# Side-chain replacements in a minibinder against a Bacteroidales Sel1 repeat protein

The target was a Sel1 repeat family protein from Bacteroidales, possibly a single domain of a longer chain. Its binding site spanned several helices and their connecting loops, and the binder was a helical miniprotein of 85 residues. All structures and outcomes described here were computed, and none was measured.

Target sequence: MSKLSEQINHYKEIIESDEPFSMKDEAWYMMGQAYRQLADFKKAFTCFKKAAGLNYSEAFAMVGDAYLDAQGVKKNPAKARLWYKKGADMGEITATLKLADCYKRGIGGLVDYSKAMEQYLHLAERTGRFWDKYADSIGRALYEIGNMYLNGLGVPVDLKKAARYFKLAAKKGNPDAENVLNSERFKDFTR

Starting binder sequence: MSRDEEYEEAFDEIMRTVSELKEKFRNGEISYREFAEKVFEMMKDVRESAEDPEDKSFAHVVTSELRAYLREVAEMAVLRRREKR

The predicted pose of the binder on its target:
Amino acid sequence: MSKLSEQINHYKEIIESDEPFSMKDEAWYMMGQAYRQLADFKKAFTCFKKAAGLNYSEAFAMVGDAYLDAQGVKKNPAKARLWYKKGADMGEITATLKLADCYKRGIGGLVDYSKAMEQYLHLAERTGRFWDKYADSIGRALYEIGNMYLNGLGVPVDLKKAARYFKLAAKKGNPDAENVLNSERFKDFTR
Amino acid sequence: MSRDEEYEEAFDEIMRTVSELKEKFRNGEISYREFAEKVFEMMKDVRESAEDPEDKSFAHVVTSELRAYLREVAEMAVLRRREKR
């Protein structure tokens, strides 16, 4: 029996249990992750939908991804955006980042740079140590803000602000920000 | 006190509380059911206290950490049961 099959059986036992205070919401989510790794996208989608129905906040981004990438369901970018918004409204960090991406790139609706900036800034302002496990997502938000100032997306072009946000993103380990700061355009801002 | 400092203080206090509950479980003072009930109550309280988007993101992070404790103690309970078999 594979490691993933054993994990699925474990989560099924939790879901089917009569035990009070079981984490059935998380069990559905984790089972969905296992099915996704097995490329059983229909079962993964069903599991993520169940977890979302129990208000497991991480599941909303997974349902959104399924609609965007046609994983176990017909591609529907408009529904993807709606599911990312549901997760973002619950404070989930990944869904907030993906919703911002949707607004910036016009995924599932119109481009809205003002709403994109709002969502990226929500992440960018998270600086306490309890955000450390989300450093990659925060760094990416900082990079995207820098990109928006570099290219004048919803804001006037401002190379000094762009460099500042790229430096912050690089401190979070964002490789794209590191590359931009090493470019000829930003040579004077690095030293 | 700044908002970030308030969050850090609240987070540390919540983590101290759940760590103490875990120790009580380890010492046999409370059952897994009693531990889990208290942690679910803590998660409910932090979610219900969240009024704006920043509070909701804080509640999400706190809830994620509390679930990690639930997973750990659930595993301890299973192992304890197997050792007494």
């Amino acid at each position: 029996m594979s490691k993933l099959s054993e994990q699925i059986n474990h989560y099924k036992e939790i879901i089917e249990s009569d035990e009070p205070f079981s984490m059935k919401d998380e069990a559905w989510y984790m089972m969905g992750q296992a099915y996704r790794q097995l490329a059983d996208f229909k079962k993964a989608f069903t599991c993520f939908k169940k977890a979302a129905g129990l208000n497991y906040s991480e599941a909303f981004a997974m349902v959104g991804d399924a609609y965007l990438d046609a994983q176990g369901v017909k591609k529907n970018p408009a529904k993807a955006r709606l599911w990312y918004k549901k997760g973002a409204d619950m404070g989930e960090i990944t869904a907030t980042l993906k919703l911002a991406d949707c607004y910036k790139r016009g995924i599932g609706g119109l481009v809205d740079y003002s709403k994109a900036m709002e969502q990226y800034l929500h992440l960018a302002e998270r600086t306490g140590r309890f955000w450390d496990k989300y450093a990659d997502s925060i760094g990416r938000a900082l990079y995207e803000i820098g990109n928006m100032y570099l290219n004048g997306l919803g804001v006037p072009v401002d190379l000094k602000k762009a460099a500042r946000y790229f430096k912050l993103a690089a401190k979070k380990g964002n490789p794209d920000a590191e590359n931009v700061l090493n470019s000829e355009r930003f040579k004077d801002f690095t030293r | 006190m700044s908002r970030d400092e308030e969050y850090e203080e609240a987070f540390d206090e919540i983590m101290r509380t759940v760590s103490e509950l875990k120790e009580k479980f380890r010492n046999g003072e409370i059952s897994y059911r009693e531990f889990a009930e208290k942690v679910f109550e803590m998660m409910k309280d932090v979610r219900e206290s969240a009024e704006d988007p920043e509070d909701k993101s804080f509640a999400h992070v706190v809830t994620s950490e509390l679930r990690a404790y639930l997973r750990e103690v659930a595993e301890m309970a299973v192992l304890r049961r197997r050792e007494k078999r």

In the starting model, binder helix 3 ran from target R126 past F130, W131 and Y134 to M23, D25 and E26. Helix 1 faced target T127, R129 and F130, and helix 2 faced target P20 and F21. Each mutant was made from, and compared with, the baseline, meaning the best design up to that point.

## The edge near target P20 and E26

The first mutant combined R to N at position 33 in helix 2 with R to K at position 71 in helix 3, and its predicted affinity was flat. Binder R33 had rested against target P20, whereas the shorter asparagine only grazed P20 and F21. Binder K71 stayed against target M23 but lost the arginine's salt bridge to E26, suggesting that this charge pair contributed little. The baseline was unchanged.

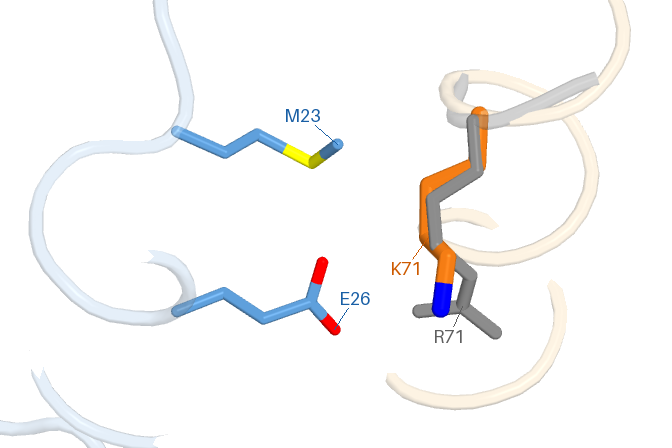
R to K at position 71 beside target M23 and E26, with the old side chain in gray, the new one in orange and target residues in blue. Only one of the repeated predictions is pictured each time, with dashes for its possible hydrogen bonds; the text counts only contacts that most of the models share.

## The middle of helix 3 and its neighbors

With H to F at position 60 in helix 3, predicted binding was enhanced. The histidine had hydrogen-bonded to target S57 and Y134 while lying against E58, G91 and E92. Phenylalanine gave up those bonds, kept the other contacts and added nonpolar contact with target I93 and Y134. Elsewhere, binder E8 gained a salt bridge to target R129, and binder S64 lost its hydrogen bond to K133. A hydrophobic ring appeared to suit this pocket, and the mutant became the baseline.

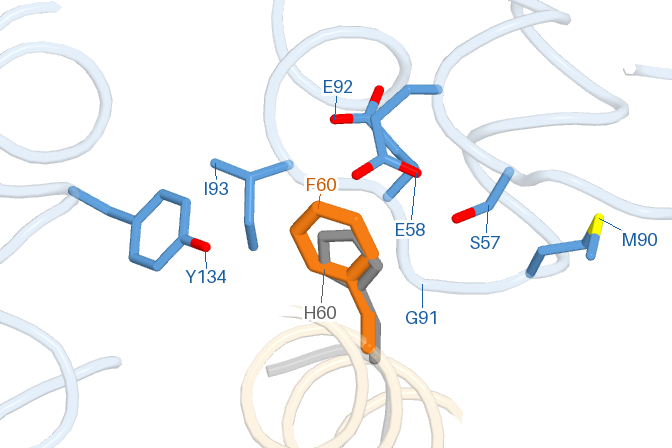
H to F at position 60, with target S57, E58, G91, E92, I93 and Y134.

Together, F to M at position 58 and V to F at position 61, both in helix 3, pushed predicted binding sharply downward. Binder M58 still touched target F130. The valine had fitted among target F130, W131 and Y134, but the larger ring traded Y134 for K133, and binder S57 lost its hydrogen bond to the target G91 backbone. Crowding at position 61 was a plausible cause, although the replacements were not separated. Neither was kept.

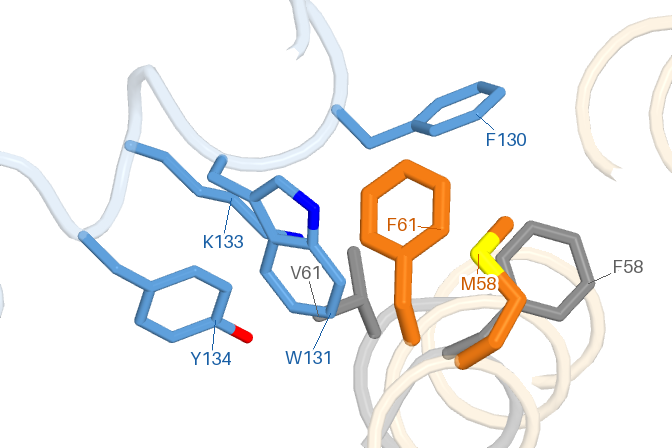
V to F at position 61 and F to M at position 58, with target F130, W131, K133 and Y134.

For E to Y at position 8 in helix 1 with V to W at position 61, predicted affinity was far lower. Binder Y8 lay against target R129 and F130 but could not supply the glutamate's salt bridge. Binder W61 touched target F130 and K133, losing both W131 and Y134, and binder E54 came away from target R126. This again suggested too little room for a ring at position 61, though Y8 may have contributed. The pair was discarded.

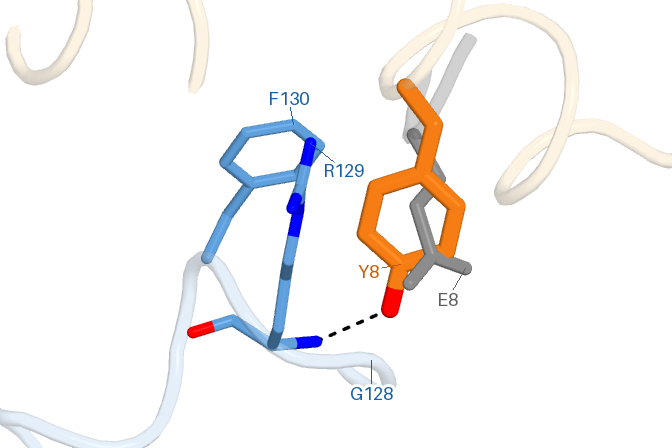
E to Y at position 8, with target G128, R129 and F130.

## The rim of the interface

With E to K at position 37 in helix 2, predicted binding was preserved. Both side chains lay against target F21, so the contact probably depended on their methylene groups more than their charge. The baseline retained glutamate.

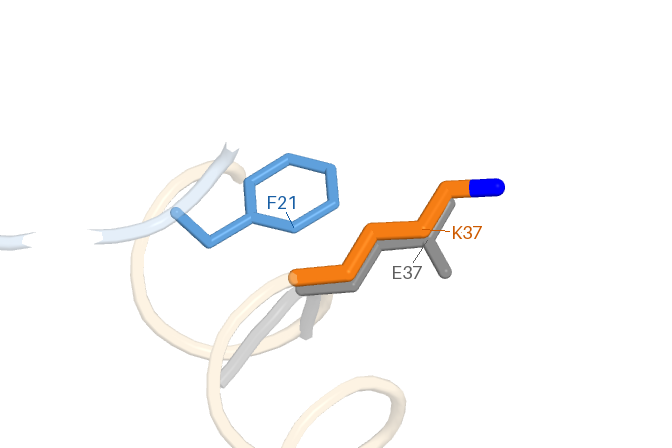
E to K at position 37, with target F21.

Replacing K with H at position 56 in helix 3 moved predicted binding in neither direction. Lysine and histidine alike only skimmed target D89, M90 and G91, leaving little to gain or lose. Lysine stayed.

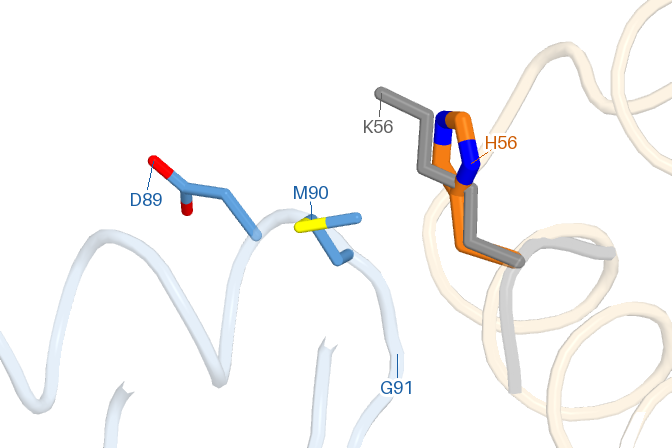
K to H at position 56, with target D89, M90 and G91.

For D to Y at position 12 in helix 1, predicted affinity was level with the baseline. The aspartate's salt bridge to target R129 disappeared, as did that from binder E8, and the tyrosine found no stable partner. These charge pairs seemed dispensable, perhaps because water competed for them. The replacement was not adopted.

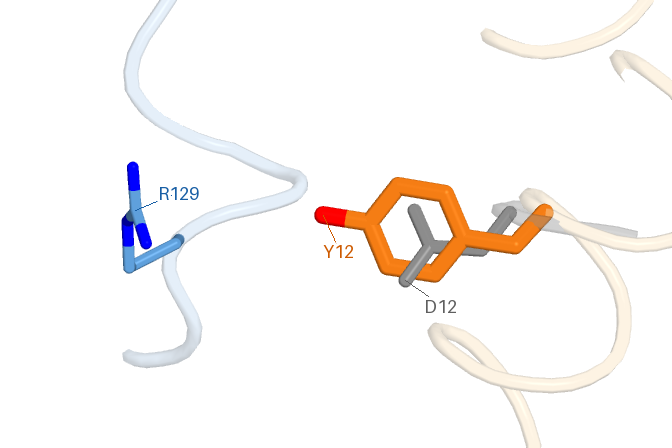
D to Y at position 12, with target R129.

The mutant with D to F at position 12 preserved predicted binding. Phenylalanine also failed to engage the target, and the salt bridges to R129 were again lost. Aromatic rings apparently had nothing to cover here, and binder D12 remained.

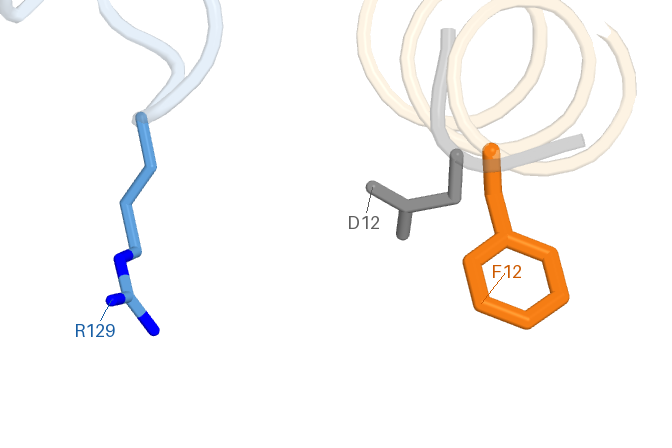
D to F at position 12, with target R129.

Changing F to W at position 11 in helix 1 left predicted binding about where it was. The indole met target F130 as the phenyl ring had. Binder Y7 and E8 gained contact with F130 while V62 lost it, so the extra bulk seemed merely to redistribute contacts. The baseline stood.

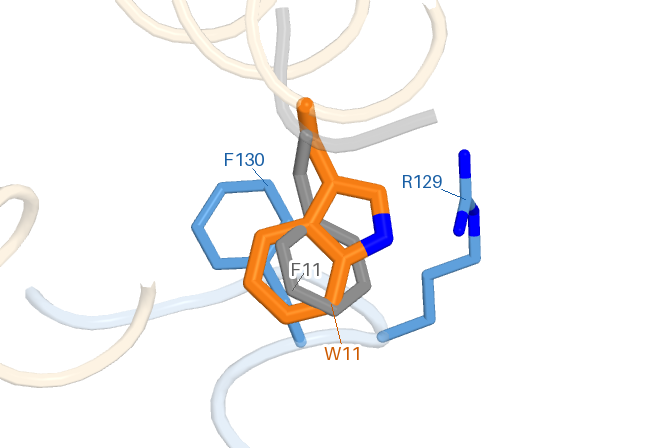
F to W at position 11, with target R129 and F130.

For E to Q at position 54 in helix 3, predicted affinity was essentially unchanged. Glutamine remained against target R126 and formed a hydrogen bond in place of the salt bridge, implying that a negative charge was unnecessary. It was not carried forward.

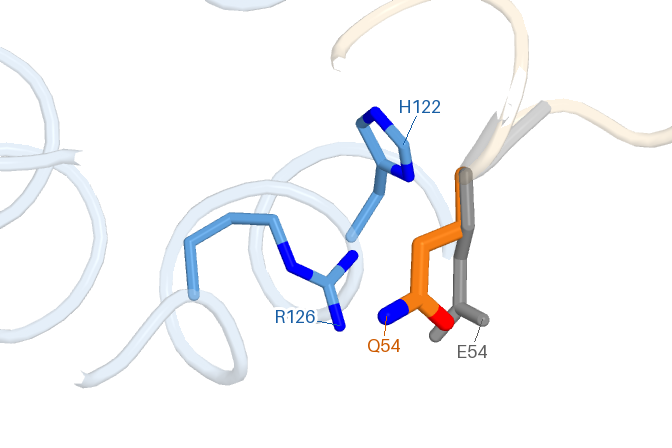
E to Q at position 54, with target H122 and R126.

## Around target F130 and Y134

With F to Y at position 60, predicted binding was maintained. Tyrosine kept the phenylalanine's contacts, including target I93 and Y134, reached target S57 and hydrogen-bonded to target E58 and E92. The new bonds may only have repaid the cost of removing water from the hydroxyl. Binder F60 was retained.

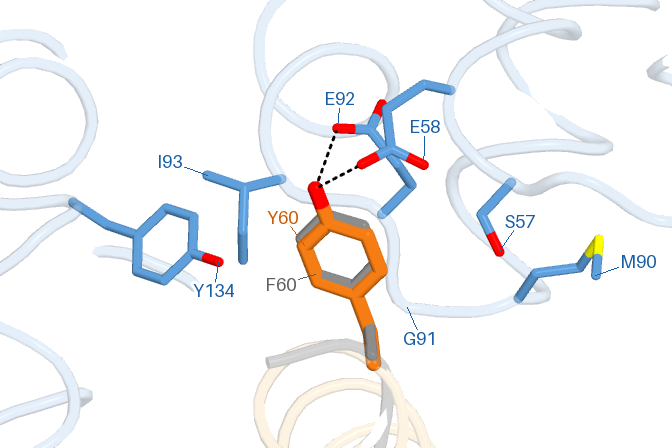
F to Y at position 60, with target S57, E58, G91, E92, I93 and Y134.

Combining E to L at position 37 with F to D at position 58 drove predicted binding downward. Leucine touched target F21 as glutamate had. Binder D58 formed a salt bridge to target R126 and a hydrogen bond to W131 but abandoned F130, which also lost contact with binder V62. Since position 37 had tolerated lysine, the loss of hydrophobic cover on F130 was the likelier cause. Both replacements were dropped.

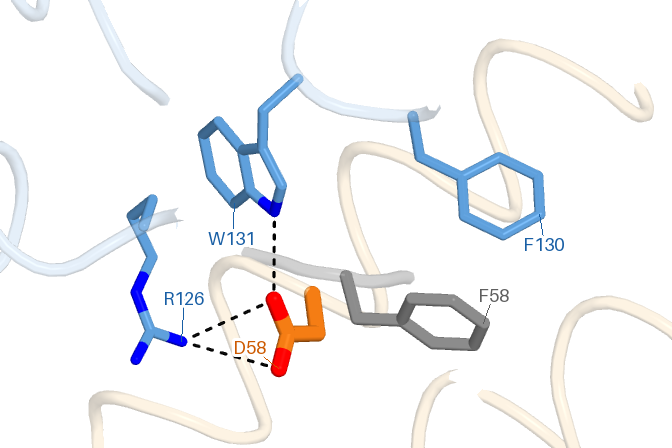
F to D at position 58, with target R126, F130 and W131.

For F to H at position 60 with V to A at position 61, predicted affinity was down. Histidine hydrogen-bonded to target E58 but lacked the phenylalanine's contacts with I93 and Y134. Alanine still touched target F130 and Y134 but fell short of W131. Histidine had already fared worse than phenylalanine, so any separate cost of alanine was uncertain. The baseline was kept.

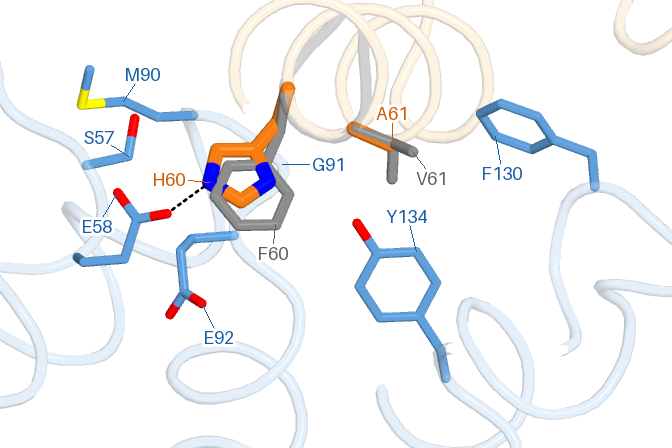
F to H at position 60 and V to A at position 61, with target E58, G91, E92, F130 and Y134.

With F to V at position 11, predicted binding was preserved. The smaller side chain still reached target F130, and no other contact changed. Together with the tryptophan mutant, this suggested that hydrophobic residues of quite different sizes could serve here. The baseline kept phenylalanine.

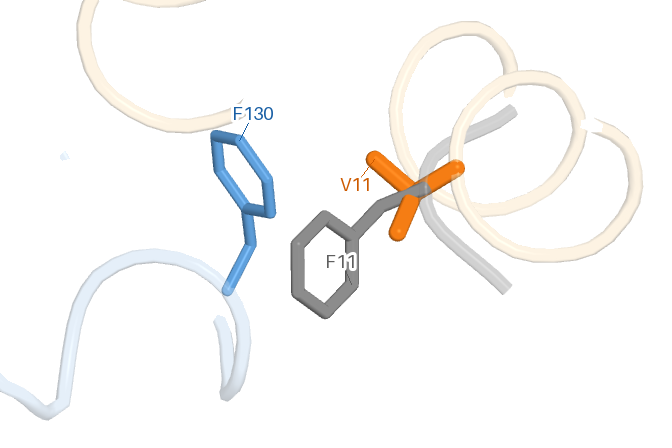
F to V at position 11, with target F130.

## The flanks near target M23 and H122

Pairing F to W at position 40 in helix 2 with E to K at position 65 in helix 3 did not appreciably shift predicted binding. Tryptophan kept the contacts with target F21 and M23 and added a hydrogen bond to the F21 backbone. Binder K65 lost the glutamate's salt bridge to target K133 and made no lasting contact. The effects may have been small or may have cancelled, and neither replacement was adopted.

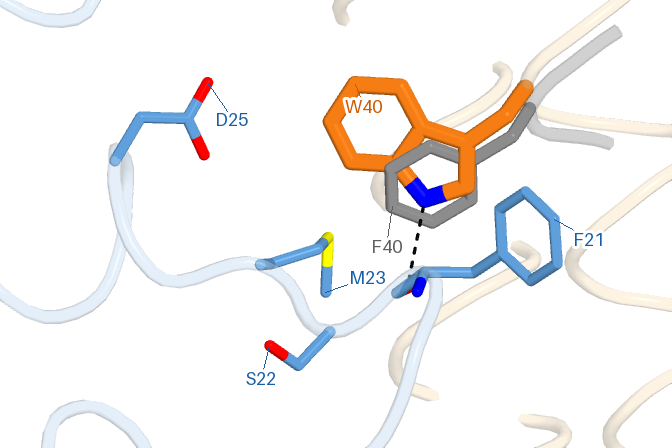
F to W at position 40, with target F21, S22, M23 and D25.

For D to M at position 4 in helix 1 with R to Y at position 67 in helix 3, predicted affinity fell. Methionine exchanged a hydrogen bond to target T127 for close contact with T127, G128 and W131. Tyrosine stayed against target M23 and Y56 and reached E26, but reduced the salt bridge with D25 to a hydrogen bond. Binder S57 also lost its hydrogen bond to target H122. The lost polar interactions may have outweighed the added contacts, though neither replacement could be singled out. The mutant was set aside.

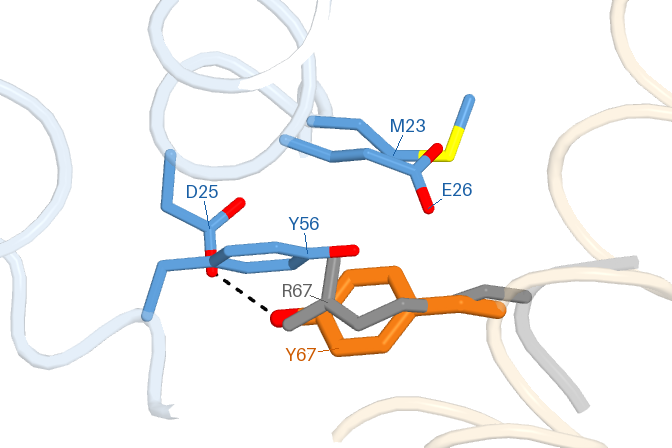
R to Y at position 67, with target M23, D25, E26 and Y56.

With P to Q at position 53 and S to L at position 57, both in helix 3, predicted binding was enhanced. Proline had only brushed target H122, whereas glutamine lay against it and hydrogen-bonded to the A88 backbone. Leucine gave up the serine's hydrogen bonds to target G91 and H122 and filled the space among G91, H122, L123 and W131. Binder D4 gained contacts with target R126 and W131, while binder E54 left R126. Burial of the leucine and the glutamine's reach could each have helped, as they were not tested apart. This mutant became the baseline.

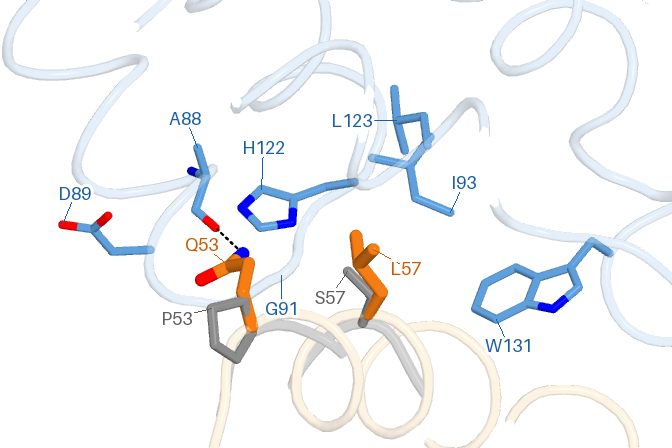
S to L at position 57 and P to Q at position 53, with target A88, G91, H122, L123 and W131.

## The complete interface

The last baseline was the best design overall, carrying P to Q at position 53, S to L at position 57 and H to F at position 60. Its predicted binding was far better than that of the starting design, and its interface was modelled with confidence.

Final binder sequence: MSRDEEYEEAFDEIMRTVSELKEKFRNGEISYREFAEKVFEMMKDVRESAEDQEDKLFAFVVTSELRAYLREVAEMAVLRRREKR

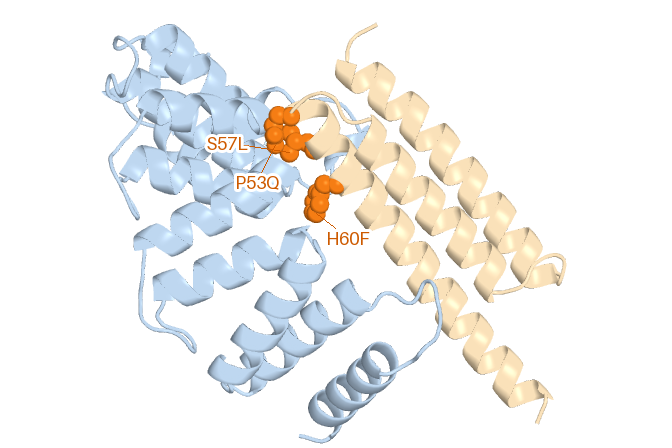
The final complex, with the target in pale blue, the binder in pale orange and side chains that differ from the start as orange spheres.

The predictions favored a closely fitted hydrophobic face on helix 3. Binder position 60 was best served by phenylalanine or tyrosine against target I93 and Y134, and position 61 by valine among target F130, W131 and Y134. Leucine at position 57, beside target L123 and W131, was favored together with glutamine at position 53. Binder F58 covered target F130, helped by a hydrophobic residue at position 11 whose size mattered little.

At the rim, the predictions were largely indifferent to the replacements tried at positions 12, 37, 54 and 56, and salt bridges to target R129, R126 and E26 appeared expendable. They argued against histidine at position 60 and, on the evidence of paired replacements, against large rings at position 61, a charge at position 58, and exchanging binder D4 and R67 together for methionine and tyrosine.